Mutating a nanobody against the ribosomal processing protease Prp

The target was Prp, a ribosomal processing cysteine protease from Bacillota, and the binder was a 116-residue nanobody. All structures and outcomes here were computed, with no binding measurements behind them.

Target sequence: MISVAITKRNNQYYSILFDGHAGYDDAGYDIVCSAVSVLVLNTINSIEKFTDDAMTTEFVEEDGHIFTTFPESLSEKSQVLLDAMLLGLEEIQKQYGDEYISLLYKEV

Starting nanobody: EVQLVESGGGLVQAGGSLGLSCSASGLTVRDSSTGWYRQAPGKQREFVARIFSLDEEVYADTVKGRFTISRDNAKNTVYLQMNSLKPEDTAVYYCSSIDKGQNQYWGQGTLVTVSS

Here is the predicted structure of the unmutated complex.
Amino acid sequence: MISVAITKRNNQYYSILFDGHAGYDDAGYDIVCSAVSVLVLNTINSIEKFTDDAMTTEFVEEDGHIFTTFPESLSEKSQVLLDAMLLGLEEIQKQYGDEYISLLYKEV
Amino acid sequence: EVQLVESGGGLVQAGGSLGLSCSASGLTVRDSSTGWYRQAPGKQREFVARIFSLDEEVYADTVKGRFTISRDNAKNTVYLQMNSLKPEDTAVYYCSSIDKGQNQYWGQGTLVTVSS
Repeated sequence: MISVAITKRNNQYYSILFDGHAGYDDAGYDIVCSAVSVLVLNTINSIEKFTDDAMTTEFVEEDGHIFTTFPESLSEKSQVLLDAMLLGLEEIQKQYGDEYISLLYKEV
Repeated sequence: EVQLVESGGGLVQAGGSLGLSCSASGLTVRDSSTGWYRQAPGKQREFVARIFSLDEEVYADTVKGRFTISRDNAKNTVYLQMNSLKPEDTAVYYCSSIDKGQNQYWGQGTLVTVSS
């Protein structure tokens, strides 16, 4: 099962944790893992390319972990990009079901 | 030179607890991503737990709720508290850290044996 945890602080995005390592080998998992990882990575890359917002990413490729944090306030562009990412993730979860992807929302 | 040294391994009965330590030198655990892995004889090494730079934690499903990873920045040490141990937890436990430059380092391992 793929896991994405989204943490907010004061109603603003604070961090994203992608954990893609926990799946069993099956073709549906590979498709969902690829779709989720592209959504997460494209969002991170878009924030870096199109904004000056502060962002750090810790990547552990062999375990399929991506941990991204936003230490400062985010521009409107980044908020829209992250909202679009969540929209896509929620549609993937709706299409494939909770056995393939878990979305966790936290407040700190 | 970067060194990671695991300690705290040993023999424990099923249902018992054991705490592991990973002491780092040449690398600052505050600024690193540090994980625990384990390898049973004849099996592939598997992920156990990881702590990221802001203390975000991730666990393998097989240990979630039983194991806790933590970090002491003053001692430059990462810990793995293992509770409710099972015979299937028997393995050599390794710590590994990834620095800001994406260089990965490994310790030598510490053996944990859980008897029934």

Residues are numbered sequentially along each chain, not by an antibody scheme. The starting design sat against the target's strands, mainly through CDR2. Its F52 packed on target L17, E58, H65 and F67, and its S53 hydrogen-bonded to E58. Binder R50 and E56 formed salt bridges with target D63 and K106, respectively, while L54 and V58 added packing. Framework residues Y37 and F47 met the target around D63. From CDR3, I98 lay on target V60, Q102 bonded to the backbone of target F59, and Q104 bonded to target E62.

Each mutant was compared with the template, the best design up to that point. All mutations are in the binder.

1. L54V/E56N was predicted to weaken binding. Valine kept the contact with target T69 and added Y14 and F67, but neutral N56 lost the salt bridge to target K106 and the packing on L17. Those losses probably outweighed the gains, and the starting design remained the template.

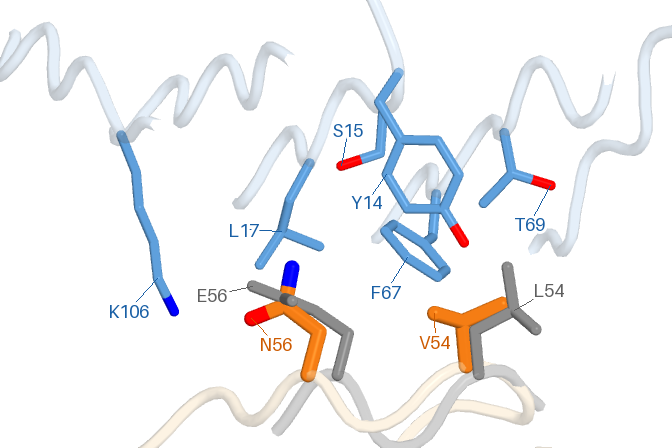
L54V/E56N near target Y14, L17, F67, T69 and K106, with old side chains gray, new ones orange and target residues blue. Each close-up shows one of several predicted models, with close polar atoms joined by dashes; the text counts only contacts that most of the models share.

2. E57T/K100R came out ahead in the prediction and became the template. Binder position 57 only brushed target L17, before and after. R100 grazed target T56, where lysine had made no lasting contact, and binder L54 gained packing on target Y14. These small shifts do not clearly explain the gain.

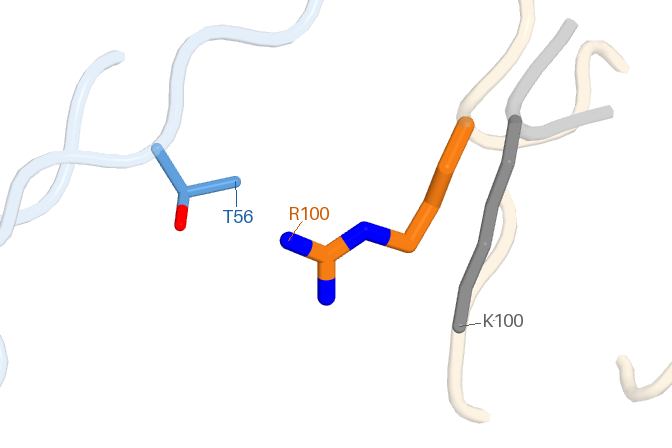
K100R beside target T56.

3. F52I/L54P/E56R/Q102V was far inferior by the score and was dropped. No reliable pose emerged, so new contacts could not be read. The mutations removed the central aromatic ring, constrained the CDR2 backbone, reversed the charge facing target K106 and removed the amide bonded to target F59. Any of these could have mattered.

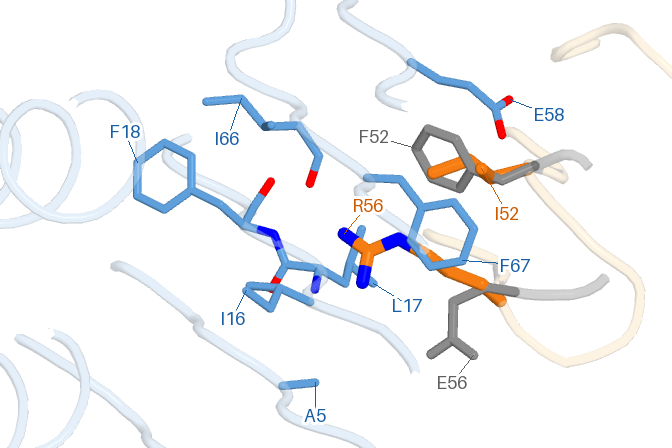
E56R and F52I laid onto the template's pose, with target L17, E58 and F67.

4. With S32A/I98V, the modelled interface improved, and both mutations were kept. A32 skimmed target E58 as serine had, and the smaller V98 still packed on target V60. Elsewhere, binder S33 gained a hydrogen bond to target E58 and R50 gained one to H65, while L54 left F67. The trimmed side chains may have let their neighbours settle differently.

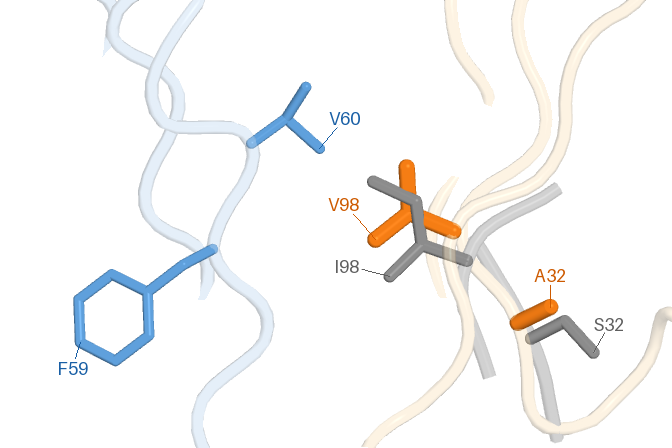
I98V and S32A with target F59 and V60.

5. S33N/R50K was predicted to weaken binding greatly, so the template stayed. N33 lost the hydrogen bond to target E58. K50 kept the salt bridge to target D63, but lost the packing on V60 and the hydrogen bond to H65. Charge alone may therefore be insufficient here: arginine's broad guanidinium group can engage more partners than lysine's amine.

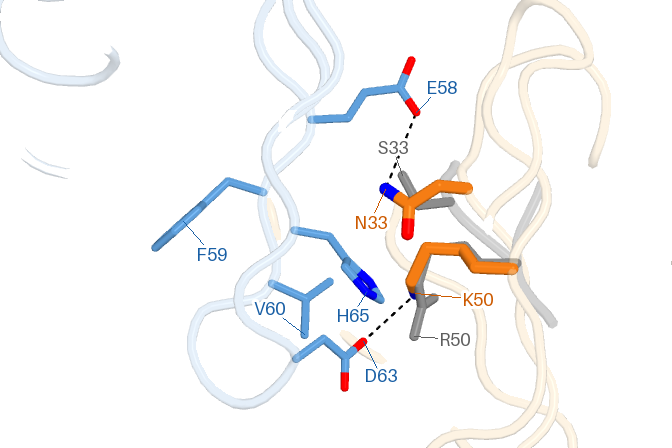
R50K and S33N near target E58, V60, D63 and H65.

6. V58L/R100Y left the prediction essentially level and was not adopted. Leucine covered the same target residues as valine: L17, D19 and H65. Y100 packed on target T56 and E58, where arginine had no stable contact in this template. The added contact brought no clear benefit.

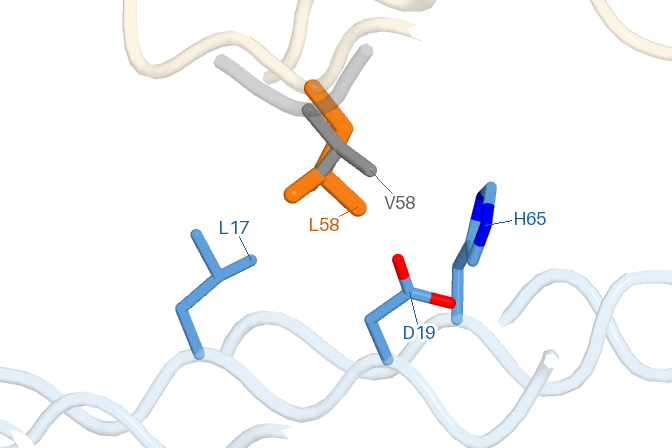
V58L against target L17, D19 and H65.

7. Under A32R/S33F/S53D/V98A, the modelled interface deteriorated sharply, and the mutant was set aside. D53 replaced serine's hydrogen bonds to target E58 with a nearby like charge, a probable source of repulsion. A98 no longer reached target V60, and binder Q102 lost its bond to target F59. F33 packed on target E58 and V60, apparently without compensating, while R32 only grazed E58.

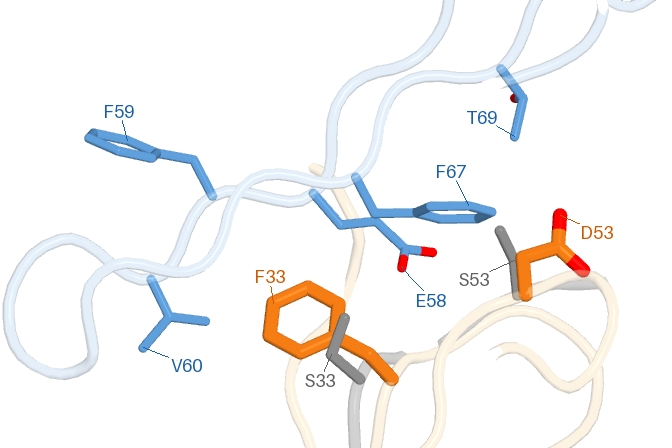
S33F and S53D around target E58, V60 and F67.

8. A32G/L54G came out far behind in the prediction and was discarded. Without a side chain, binder position 54 lost its packing on target Y14 and T69. Binder S33 also lost its bond to target E58, and E56 came away from L17. Besides removing nonpolar surface, the glycines may have loosened both loops.

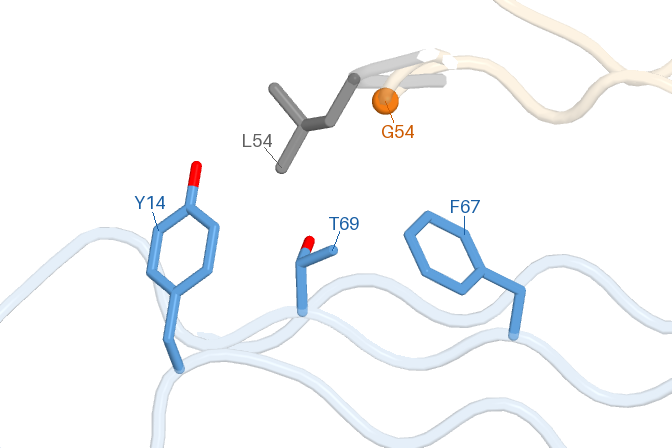
L54G near target Y14, F67 and T69.

9. V29L/R30S/D31T/S33A was superior by the score and became the template. Binder positions 29 to 31 made no persistent target contact before or after. A33 gave up the hydrogen bond to target E58 and only brushed E58 and V60, so that bond was evidently dispensable. The contacts do not explain the improvement, which may reflect the shape of CDR1.

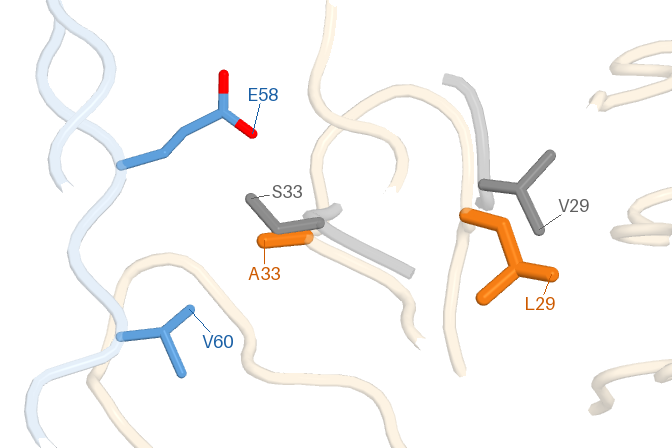
S33A and V29L, with target E58 and V60.

10. L54R/E56L was predicted to weaken binding substantially and was not kept. R54 exchanged packing on target Y14 and T69 for hydrogen bonds to E58 and T69, and binder Q104 bonded to target E62. L56 preserved the packing on target L17 and F67 but could not pair with K106. As in mutant 1, losing that salt bridge was a plausible cost.

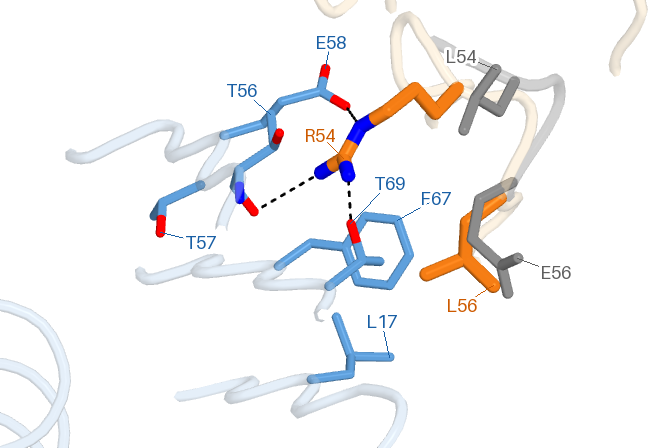
L54R/E56L with the old binder laid onto the new pose, near target L17, E58, F67 and T69.

11. F52L/S53P/E56D/Y59H fell far behind the template in the prediction and was dropped. Its placement on the target was uncertain. Proline lacks both the hydroxyl and the backbone NH of serine, so it would poorly replace S53 at target E58. Leucine removed the ring at 52, and aspartate shortened the reach toward target K106. Binder Y59 had held no regular contact.

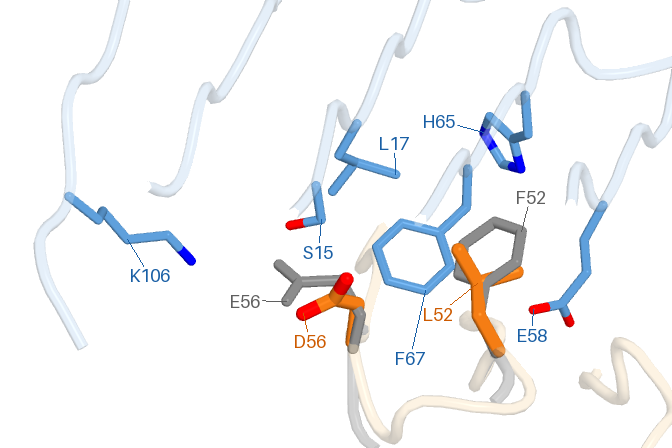
F52L and E56D laid onto the template's pose, with target L17, H65, F67 and K106.

12. A32N/R50Y/F52V/Q102L was much inferior by the score, leaving the template in place. The model could not dock it with confidence. Tyrosine could not supply R50's charge to target D63, valine offered much less surface than F52, and leucine's side chain could not hydrogen-bond to target F59. Their separate costs remained unknown.

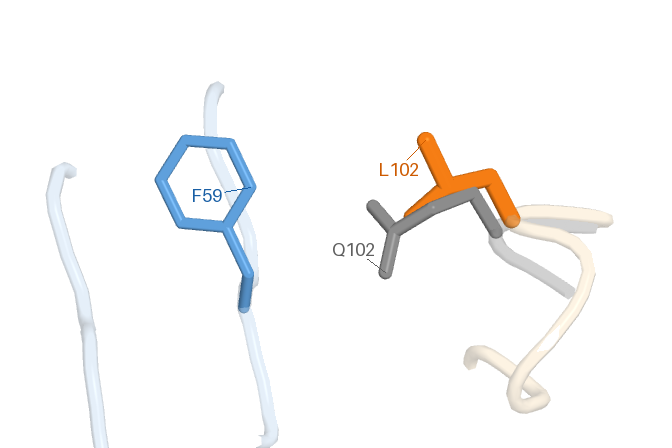
Q102L laid onto the template's pose beside target F59.

13. For R50Y/S53Y, predicted binding weakened greatly, and neither mutation was retained. There was again no dependable pose, even with F52 intact. The two original residues had engaged the target's acidic D63 and E58. Bulky, uncharged rings probably suited these polar contacts poorly.

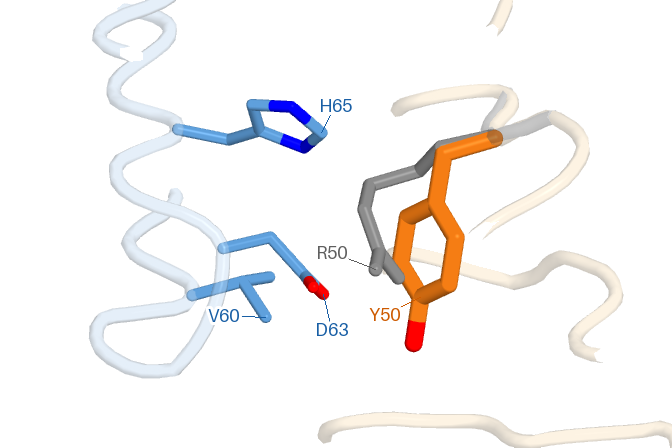
R50Y laid onto the template's pose, with target V60, D63 and H65.

14. F52L/L54P/Y59R/R100T came out well behind in the prediction and was rejected. The complex was too uncertain to interpret. In the template, F52 and L54 together covered the target patch that includes Y14, L17, F67 and T69, so changing both may have undermined the main packing. R100, now resting on target T56, was also replaced.

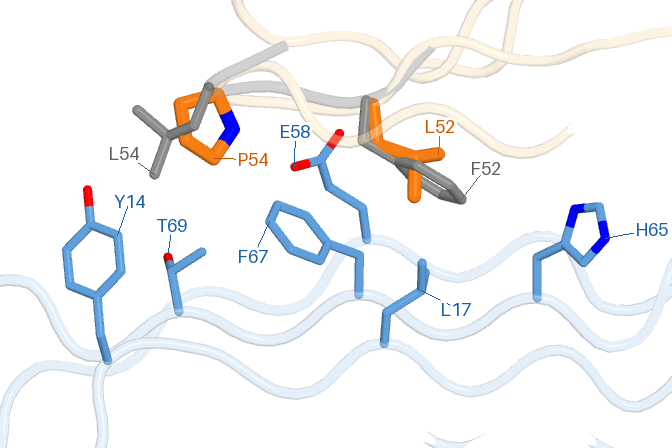
F52L and L54P laid onto the template's pose near target Y14, L17, F67 and T69.

15. With F52I/Y59F, the modelled interface deteriorated severely, and the template was kept. No trustworthy pose was found. Since Y59F removed only a hydroxyl from a binder residue without a stable contact, F52I was the likelier cause. Isoleucine is hydrophobic too, but its branched shape probably could not replace a flat ring against target H65 and F67.

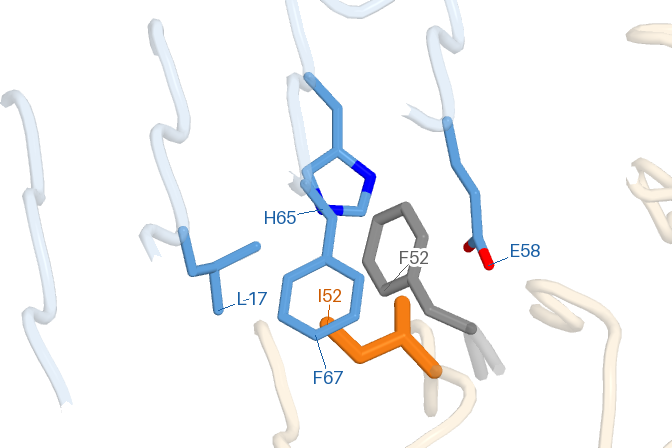
F52I among target L17, E58, H65 and F67.

16. R50E/F52L/L54I/R100F was predicted to bind far more weakly and was not carried forward. It had no convincing placement. In the template's arrangement, E50 would face target D63 with a like charge, and L52 would again leave the central patch without its ring. The effects of the other mutations could not be separated.

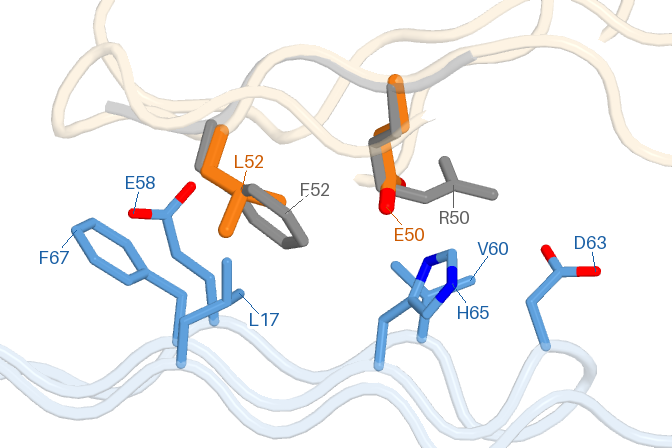
F52L and R50E laid onto the template's pose, with target L17, D63, H65 and F67.

17. A32L/R50K/S53A/V58Q was markedly inferior by the score and was discarded. Its pose was also unresolved. It repeated the lysine of mutant 5, removed the hydroxyl bonded to target E58 and put a polar amide where valine had packed on target L17 and H65. Several losses may have added up.

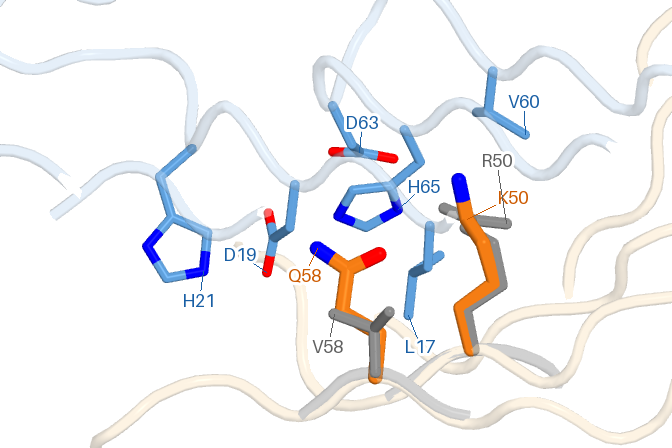
R50K and V58Q laid onto the template's pose near target L17, V60, D63 and H65.

The best design overall was mutant 9, which carried V29L/R30S/D31T/S32A/S33A/E57T/I98V/K100R. It came out far ahead of the start in the prediction, with a confidently modelled interface.

Final nanobody: EVQLVESGGGLVQAGGSLGLSCSASGLTLSTAATGWYRQAPGKQREFVARIFSLDETVYADTVKGRFTISRDNAKNTVYLQMNSLKPEDTAVYYCSSVDRGQNQYWGQGTLVTVSS

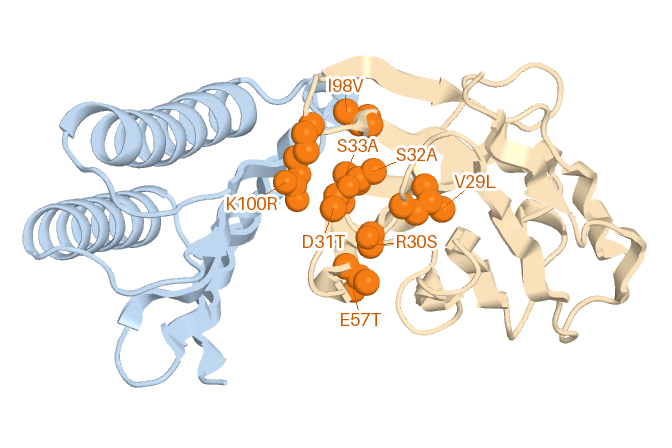
The final complex, with the target pale blue, the binder pale orange and side chains that differ from the start as orange spheres.

For this target, the predictions favor keeping the CDR2 core. Binder position 52 appears to need an aromatic ring on target L17, E58, H65 and F67. Position 50 suits arginine, which pairs with target D63 while also engaging V60 and H65. A small hydrogen-bonding serine at 53 fits target E58, leucine at 54 covers Y14 and T69, and glutamate at 56 reaches K106. These preferences are inferences, because every mutant changed several residues together.

Around that core, the predictions favor valine or leucine at binder position 58, valine at 98 against target V60, and glutamine at 102 for the backbone of target F59. Framework Y37 and F47 kept their contacts with target D63 but were never varied. The gains came from the margins, including the changes that left small alanines at 32 and 33. The predictions argue against aliphatic replacements for F52, acidic residues facing target E58 or D63, glycine or proline at binder position 54, and giving up the salt bridge to target K106.